How does an antibody get a grip on a surface where aromatic rings lie among histidines, carboxylates and other polar groups? Covering a ring can be favorable, but every polar group taken out of water needs a new partner. That is the problem posed by the strands and neighboring loops of our site on CopC, a copper resistance protein from Mycolicibacterium.

Here is the target: MKPLRWMTAATVMTATAVLTPAIASAHDWVVATTPAENSTGPSPTQVSITYNEAVKNPEIWVIGPDHAEWTTGELKGSGASYSVALRPALIPGEYIVHWHNTSADGDEVHSQWSFTVG

And here is the antibody Fv we start from: VH: EVQLVESGPALVKPTQTLTLTCSFSGFSEDLKYLDLSWIRQPPGKALEWLALIEIYPDRKYITYSSSLKTRLTISKDTSKSQVVLTMTNMDPVDTATYYCARPAPGRDLSAGGLGLWGRGTLVTVSS VL: QPVLTQPPSASGTPGQRVTISCSGSSSNIGFRYVSWYQQVPGTAPKLLIYGKGYRPSGVPDRFSGSKSATSASLAISGLQSEDEADYYCAARDNSRNNHTVFGGGTKLTVL

In silico complex, binder last:
């Protein structure tokens, strides 16, 4: 029988992506984010969201601990997955990622999640 | 010091429309950002959320209680430091103290918590 | 019905520790901070606990909050007669476009 010790150690990944199965567990509308929701980590260069379905008119913007917008450049992506760049030199603290879109049914949907720069 | 004050009629007859105003004073730094809720409490009962208005630079979002959304309208007058709530077709079961509330200025955006409440205004719906 | 579930009442004697529970879901307590409010009859609610368990200025440190999974708890140590009030938990809810959801309230009696 093979020992399990090194294999479980090999699955301890520090570069954890955002990933949850498509179940209404965290957000009814969001499958994945980067940075991960409620995570603390180094300064990212962008934020991203994968929705549970293709969306229309997506918007993503990021407000920092100084109450200023840190989003820069245009929204990238299509279908269900989108990203937007952040201004460089993020100050330490909590960042709020706000998002809005129009669902396939024509409903306006918006919410938020957060990450921390340590 | 930021203060919130609710104003409106103390007595409304059934079927009439209620208009409530939340006025804020002593505050100007969050005019680009607003996070304000209307909440009511029937006498001796629990708090019930009614509506939320969120304002960010170039963005405004309004959310209503799903059970009341056909009766509620919230608006903000950009020329006044006021948010207005309108509730149509009032009924005696709508008798409650109505509050406006928001996070206190200068708090972490994600920390939540409604640190600033108005005193509330009692609205009685009776023939 | 309230979205968050609290016991309708709690009681204790002066000096005791009392806890009040709050049960929610992943769309609120699971991923959002919990706040707690004290309401003395005839007054507006007053924020006691927010964020990661922070207390506003003027709130005694005998009030504390915690959460685990989709539940939260308010603890009051060294219970005093002035703690007799209604207590509400609340959180923002992602399934309803970031609005606040409340518990049904807990009436605390100090015996």

All the structures and binding effects we discuss are computed, and none has been tested by experiment. Antibody residues carry H: or L: for the heavy or light chain, and target residues have no prefix. Numbering runs sequentially along each chain, following no antibody convention. We compare each mutant with the best design so far, which we call the reference.

## Mutant 1: CDR-H3

We begin with lysine in place of H:Arg107 and glycine in place of H:Ser110. Predicted binding is reduced. Neither the starting design nor the mutant has a reliable position on CopC, so contacts cannot tell us why.

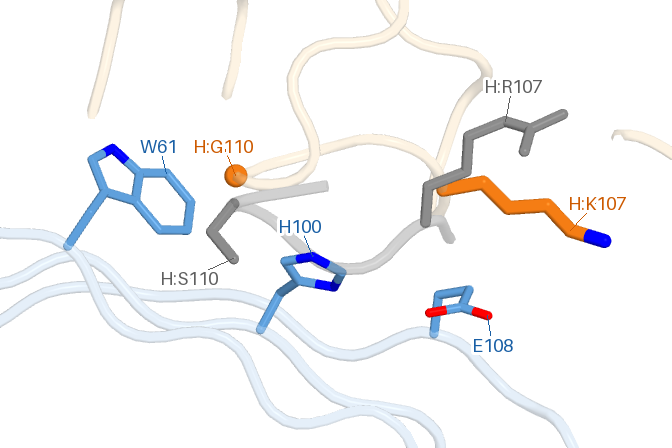
Lysine in place of H:Arg107 and glycine in place of H:Ser110, with the old binder laid onto the new pose, old side chains gray, new ones orange, and target Trp61, His100 and Glu108 blue. Dashes in these pictures mark polar contacts in a single prediction; the text goes by what most predictions agree on, which may be fewer bonds.

## Mutant 2: CDR-H2 and CDR-L3

With histidine in place of H:Tyr61 and phenylalanine in place of L:Asn97, the design ranks lower. One ring shrinks and a polar amide gives way to a hydrophobic ring, but the binding mode remains uncertain, and we cannot separate their effects.

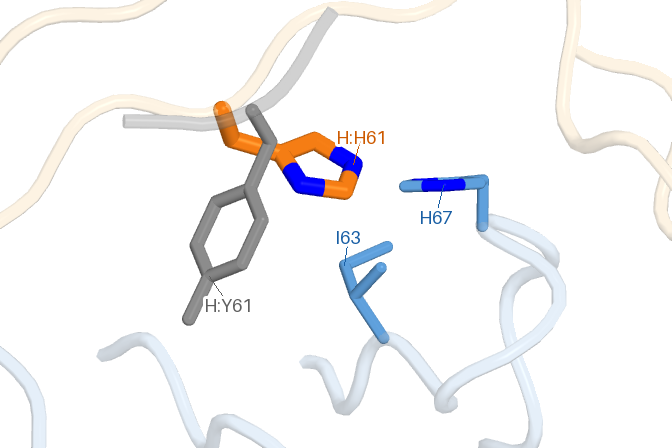
Histidine in place of H:Tyr61 near target Ile63 and His67, with the old binder laid onto the new pose.

## Mutant 3: A basic residue in CDR-L3

Lysine in place of L:Arg92 scores below the reference. The positive charge stays while the guanidinium group goes, though without a trustworthy complex we cannot tie that to any contact.

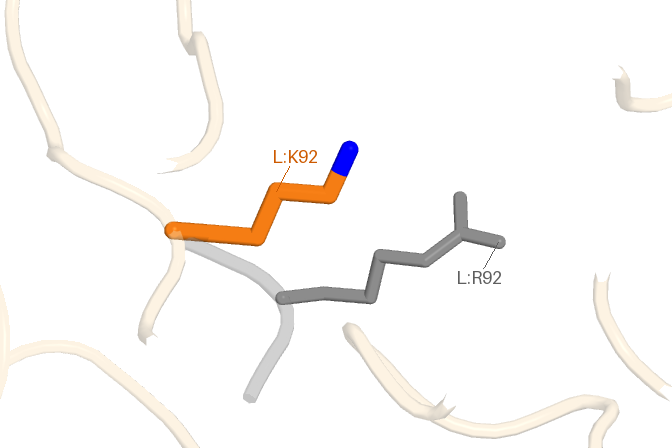
Lysine in place of L:Arg92, with no target residue close enough to draw.

## Mutant 4: From acid to amide

Next comes asparagine in place of H:Glu54, in CDR-H2, and predicted affinity falls. The side chain is shorter and neutral, but the antibody's placement is still too uncertain to explain the result. The starting design remains our reference.

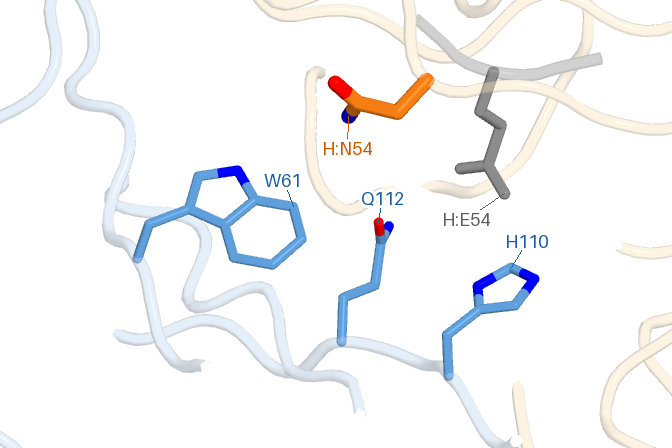
Asparagine in place of H:Glu54, with target Trp61, His110 and Gln112.

## Mutant 5: From ring to charge

Now we put lysine in place of L:Phe31, in CDR-L1. Predicted binding is greatly improved, and the model now places the antibody with confidence. The lysine forms salt bridges with Asp28 and Glu37, both in target loops, and lies against Glu37, while its backbone hydrogen-bonds to Asn38.

Phenylalanine has no charge to offer these carboxylates, so a flexible, positive side chain plausibly supplies an anchor that was missing. We carry L:Lys31 forward in the new reference.

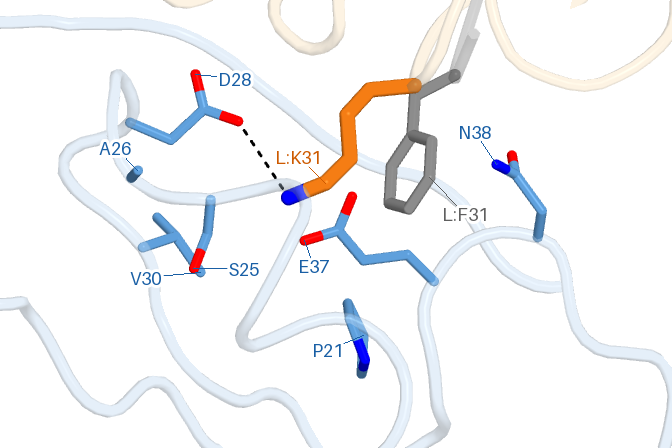
Lysine in place of L:Phe31, with target residues including Asp28, Glu37 and Asn38.

## Mutant 6: A ring and an amide

With glycine in place of H:Tyr56 and methionine in place of L:Asn94, predicted affinity falls sharply. In the reference, the CDR-H2 tyrosine rests against Trp61 and His98 on the target's strands, and the CDR-L3 asparagine hydrogen-bonds to Ser111. The mutant has no dependable binding mode. Glycine removes the ring and methionine removes the amide, so either loss could be responsible.

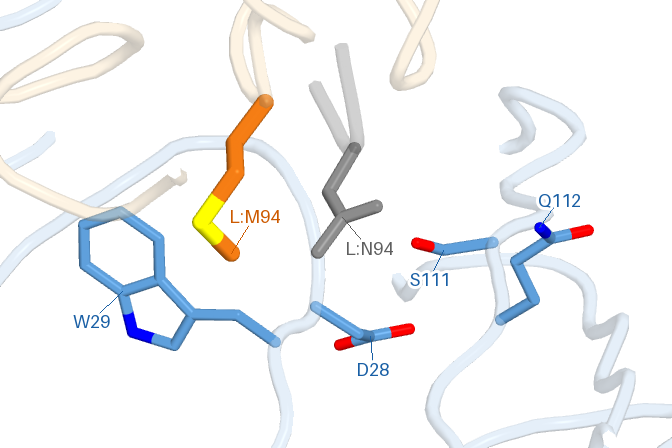
Methionine in place of L:Asn94, with target Asp28, Trp29, Ser111 and Gln112.

## Mutant 7: Light-chain charges

This mutant has aspartate in place of L:Arg32 and alanine in place of L:Asp93, and it ranks far lower. The CDR-L1 arginine lies against Gln112 in the reference, whereas the CDR-L3 aspartate only grazes Ser111. After the changes, the complex is poorly defined. A negative charge next to L:Lys31 might weaken the attraction to the acidic loops, but neither change is tested alone.

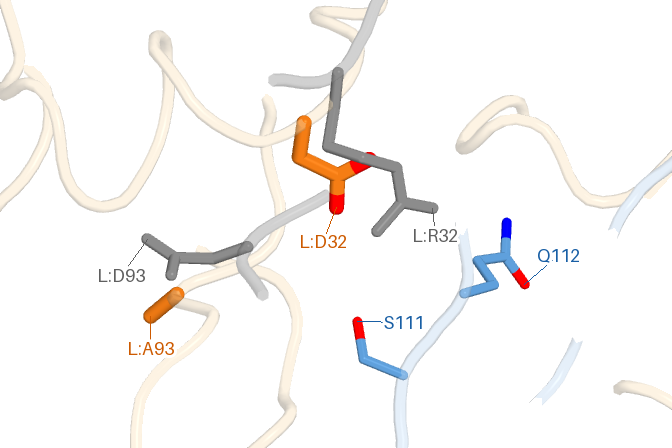
Aspartate in place of L:Arg32 and alanine in place of L:Asp93, with target Ser111 and Gln112.

## Mutant 8: Asparagines of CDR-L3

Take leucine in place of L:Asn94 together with threonine in place of L:Asn97. Predicted binding is strongly reduced. In the reference, L:Asn94 hydrogen-bonds to Ser111, and L:Asn97 nestles against His110, with hydrogen bonds involving its own backbone and the histidine's. The mutant cannot be placed reliably. Leucine's side chain cannot hydrogen-bond and threonine branches close to the backbone, so either may spoil the fit along this strand.

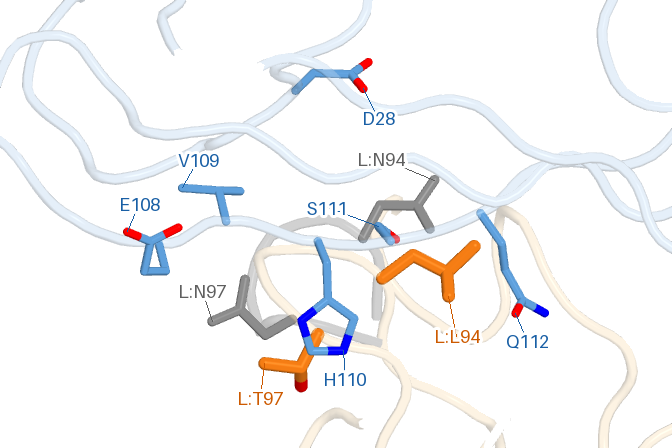
Leucine in place of L:Asn94 and threonine in place of L:Asn97, with target residues including His110 and Ser111.

## Mutant 9: An acid in CDR-H3

Serine in place of H:Asp108 scores far below the reference. The aspartate sits near the target's Glu94, so we might expect removing its charge to relieve repulsion. Instead, the model loses its clear binding mode. The target contacts do not explain this; perhaps the aspartate helps shape its own loop.

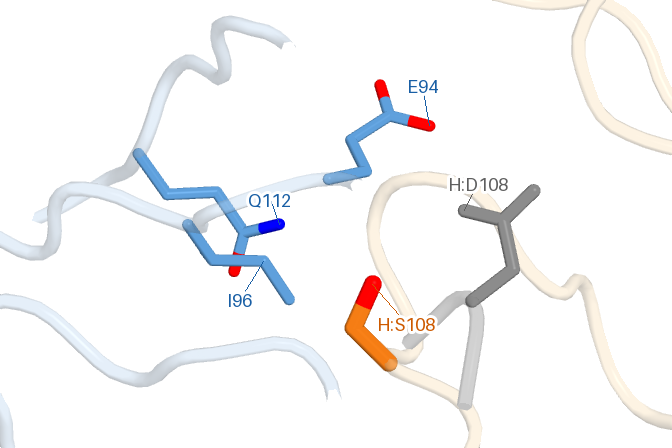
Serine in place of H:Asp108 near target Glu94, Ile96 and Gln112, with the mutant laid onto the reference pose.

## Mutant 10: Returning to L:Arg92

We see lysine in place of L:Arg92 again, now alongside L:Lys31, and predicted affinity is much lower. The arginine makes no persistent contact with CopC, yet with lysine the antibody's position becomes uncertain. Since this change loses in both backgrounds, arginine may have a role within the antibody that charge alone cannot fill.

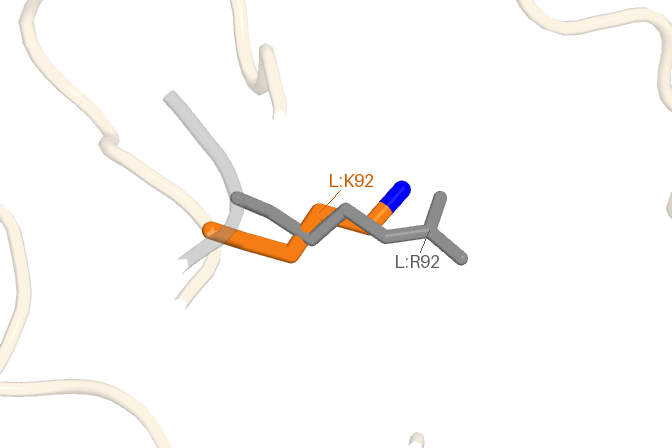
Lysine in place of L:Arg92, with no target residue within drawing range.

## Mutant 11: Proline in CDR-H3

With proline in place of H:Ala111, the design ranks far lower. The alanine has no lasting target contact to lose, but the mutant no longer settles convincingly on CopC. Proline restricts the backbone and removes its amide hydrogen, so altered loop geometry is a reasonable guess.

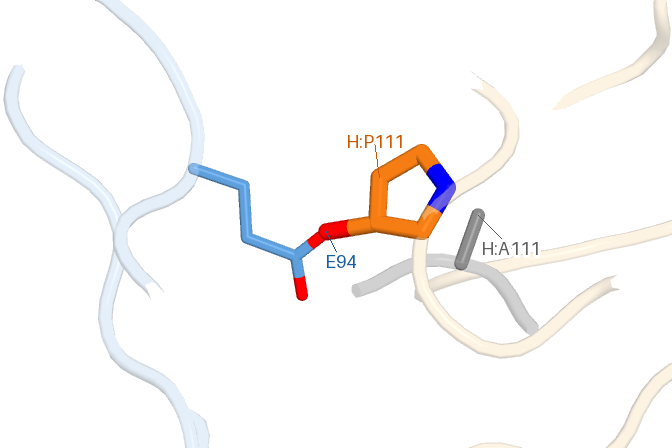
Proline in place of H:Ala111, with target Glu94.

## Mutant 12: A shorter acid

What about aspartate in place of H:Glu54? Predicted affinity falls. Glutamate hydrogen-bonds to His110, while aspartate, one methylene shorter, only brushes it. Elsewhere, the backbone of L:Asn97 loses its hydrogen bond to His110, and H:Tyr56 gains contact with Ile63. Reach seems to matter here, which would also fit the earlier result with the similarly short asparagine.

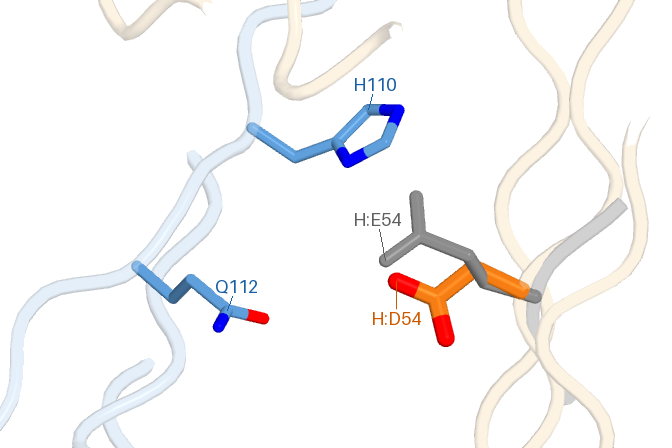
Aspartate in place of H:Glu54, with target His110 and Gln112.

## Mutant 13: A hydroxyl in CDR-H3

Serine in place of H:Ala111 leaves predicted binding essentially unchanged. Neither residue engages the target consistently, and a new hydrogen bond from H:Tyr33 to the backbone of His67 brings no clear advantage. The position apparently tolerates a small residue that leaves the backbone free. The reference keeps its alanine.

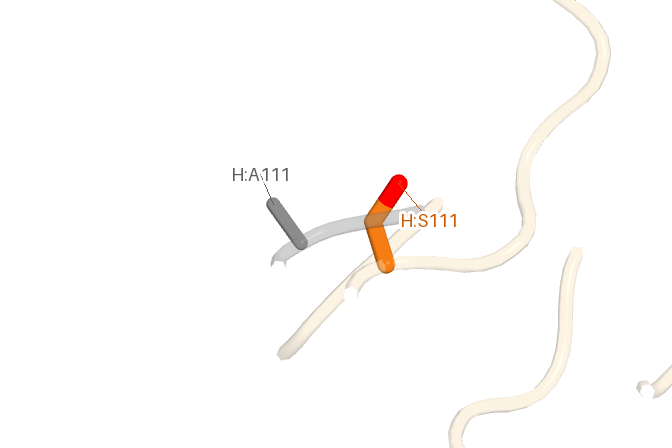
Serine in place of H:Ala111, with no target residue near enough to show.

## Mutant 14: A hydroxyl in CDR-L1

When we put serine in place of L:Lys31, predicted affinity falls steeply. Serine cannot make the lysine's salt bridges to Asp28 and Glu37, and the binding mode is uncertain once more. This suggests that lysine's benefit goes beyond removing phenylalanine or adding polarity, and depends on its charge, its reach or both.

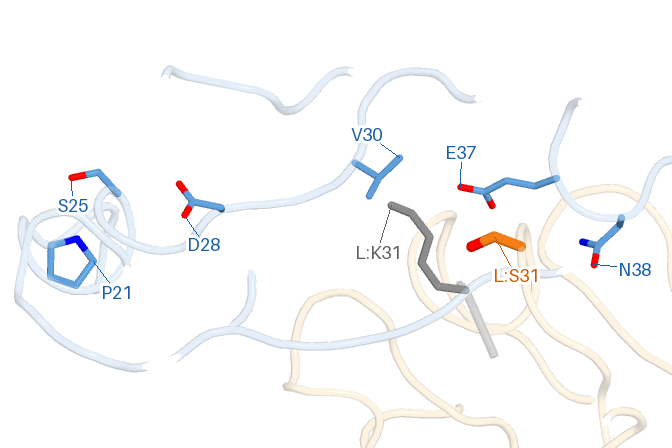
Serine in place of L:Lys31, with target residues including Asp28, Glu37 and Asn38.

## Mutant 15: CDR-H2 and CDR-L1

Arginine in place of H:Tyr56, combined with glutamine in place of L:Arg32, scores far below the reference. The original residues lie against Trp61 and His98, and against Gln112, respectively; the mutant gives no reliable contacts to compare. A flexible, charged chain may substitute poorly for the ring. However, L:Arg32 is also replaced in mutant 7, and its loss could matter just as much.

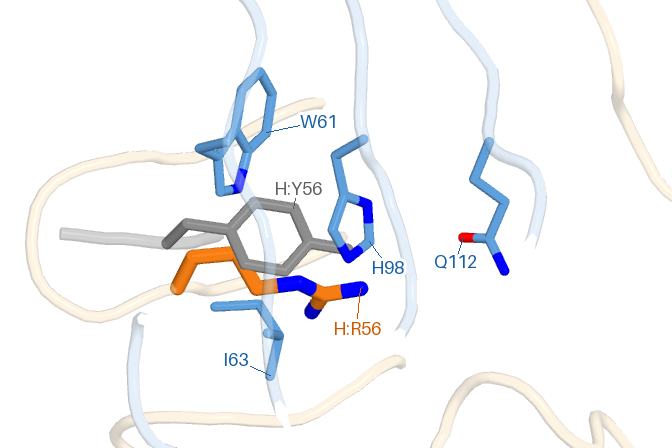
Arginine in place of H:Tyr56 near target Trp61, Ile63, His98 and Gln112, with the mutant laid onto the reference pose.

## Mutant 16: A ring in CDR-L3

Here we have tyrosine in place of L:Asn97, and predicted binding is greatly reduced. The asparagine's close, hydrogen-bonded fit against His110 gives way to an ill-defined complex. This time the position is changed alone, so we can say that it is sensitive. A compact amide probably suits this strand better than a bulky ring, consistent with the paired changes involving phenylalanine and threonine.

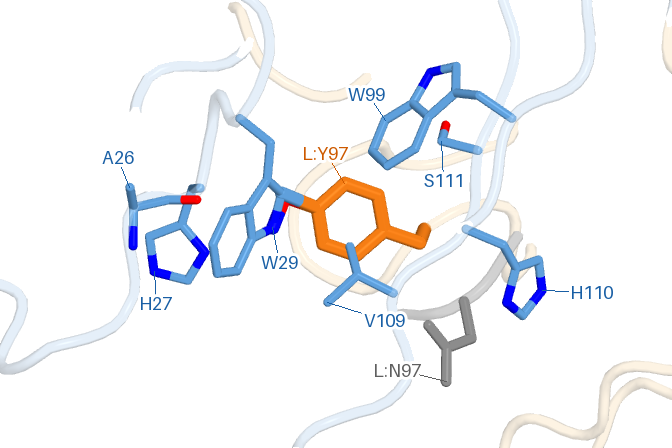
Tyrosine in place of L:Asn97, with target residues including His27, Trp29, His110 and Ser111.

## Mutant 17: CDR-H1 and CDR-H2

With proline in place of H:Lys32 and phenylalanine in place of H:Tyr56, predicted affinity rises. Neither lysine nor proline at the CDR-H1 position keeps a contact with the target, and phenylalanine rests on Trp61 and His98 as tyrosine does. The antibody also shifts. L:Lys31 loses its salt bridge to Asp28, its close packing with Glu37 and its backbone hydrogen bond to Asn38, but retains the salt bridge to Glu37.

The tyrosine hydroxyl appears dispensable, and proline might stiffen its loop. Still, the contacts do not explain the gain, and we cannot credit either change alone. Both are carried forward.

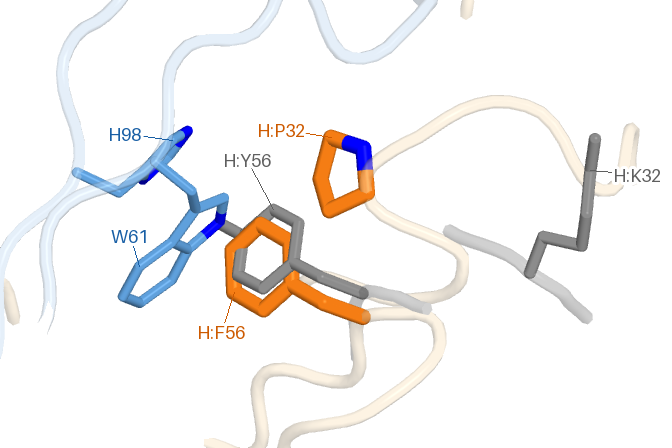
Proline in place of H:Lys32 and phenylalanine in place of H:Tyr56, with target Trp61 and His98.

## What this site asks of a binder

That last mutant is the best design overall and ranks far higher than the start. It combines L:Lys31, H:Pro32 and H:Phe56, and its interface is predicted with confidence.

Here is its sequence: VH: EVQLVESGPALVKPTQTLTLTCSFSGFSEDLPYLDLSWIRQPPGKALEWLALIEIFPDRKYITYSSSLKTRLTISKDTSKSQVVLTMTNMDPVDTATYYCARPAPGRDLSAGGLGLWGRGTLVTVSS VL: QPVLTQPPSASGTPGQRVTISCSGSSSNIGKRYVSWYQQVPGTAPKLLIYGKGYRPSGVPDRFSGSKSATSASLAISGLQSEDEADYYCAARDNSRNNHTVFGGGTKLTVL

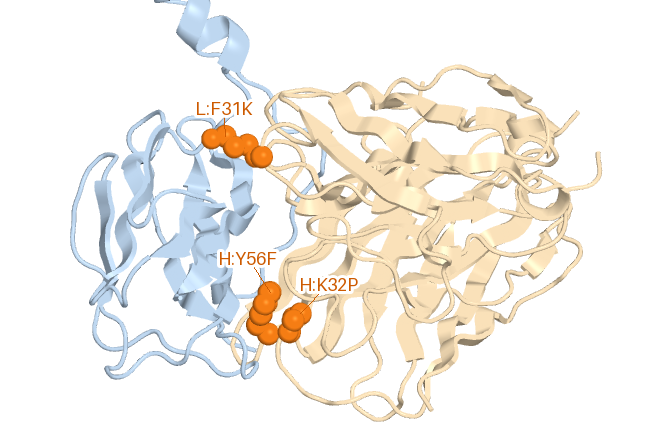
The whole final complex, with the target pale blue, the binder pale orange and the side chains that differ from the start as orange spheres.

The predictions favor matching each part of this surface with its own chemistry. The acidic loop region calls for a long, positive side chain, and L:Lys31, paired with Glu37, is our clearest case. Over Trp61 and His98, the models favor an aromatic ring such as H:Phe56, although that evidence comes from paired changes. Along His110 and Ser111, they favor polar groups of suitable length: H:Glu54 to reach the histidine, compact L:Asn97 against it and, less certainly, L:Asn94 bonding to the serine.

Other contacts complete the modeled interface, though their individual contributions are untested. H:Arg59 forms a salt bridge with Glu59 and leans on Trp61, while H:Tyr61 hydrogen-bonds to Glu59 and covers Trp61, His100 and His110. H:Ser110 bonds to Glu94 beside Ile96, and H:Asp30 and H:Leu109 meet His67. L:Arg32 and L:Asn98 engage Ser111 and Gln112, and L:Ser95 touches His27.

The predictions argue against shortening H:Glu54, giving up the lysine at L:Lys31 or putting a ring in place of L:Asn97. They also favor keeping H:Asp108 and L:Arg92 and avoiding proline in place of H:Ala111, a reminder that a position can matter without making any favorable contact with the target.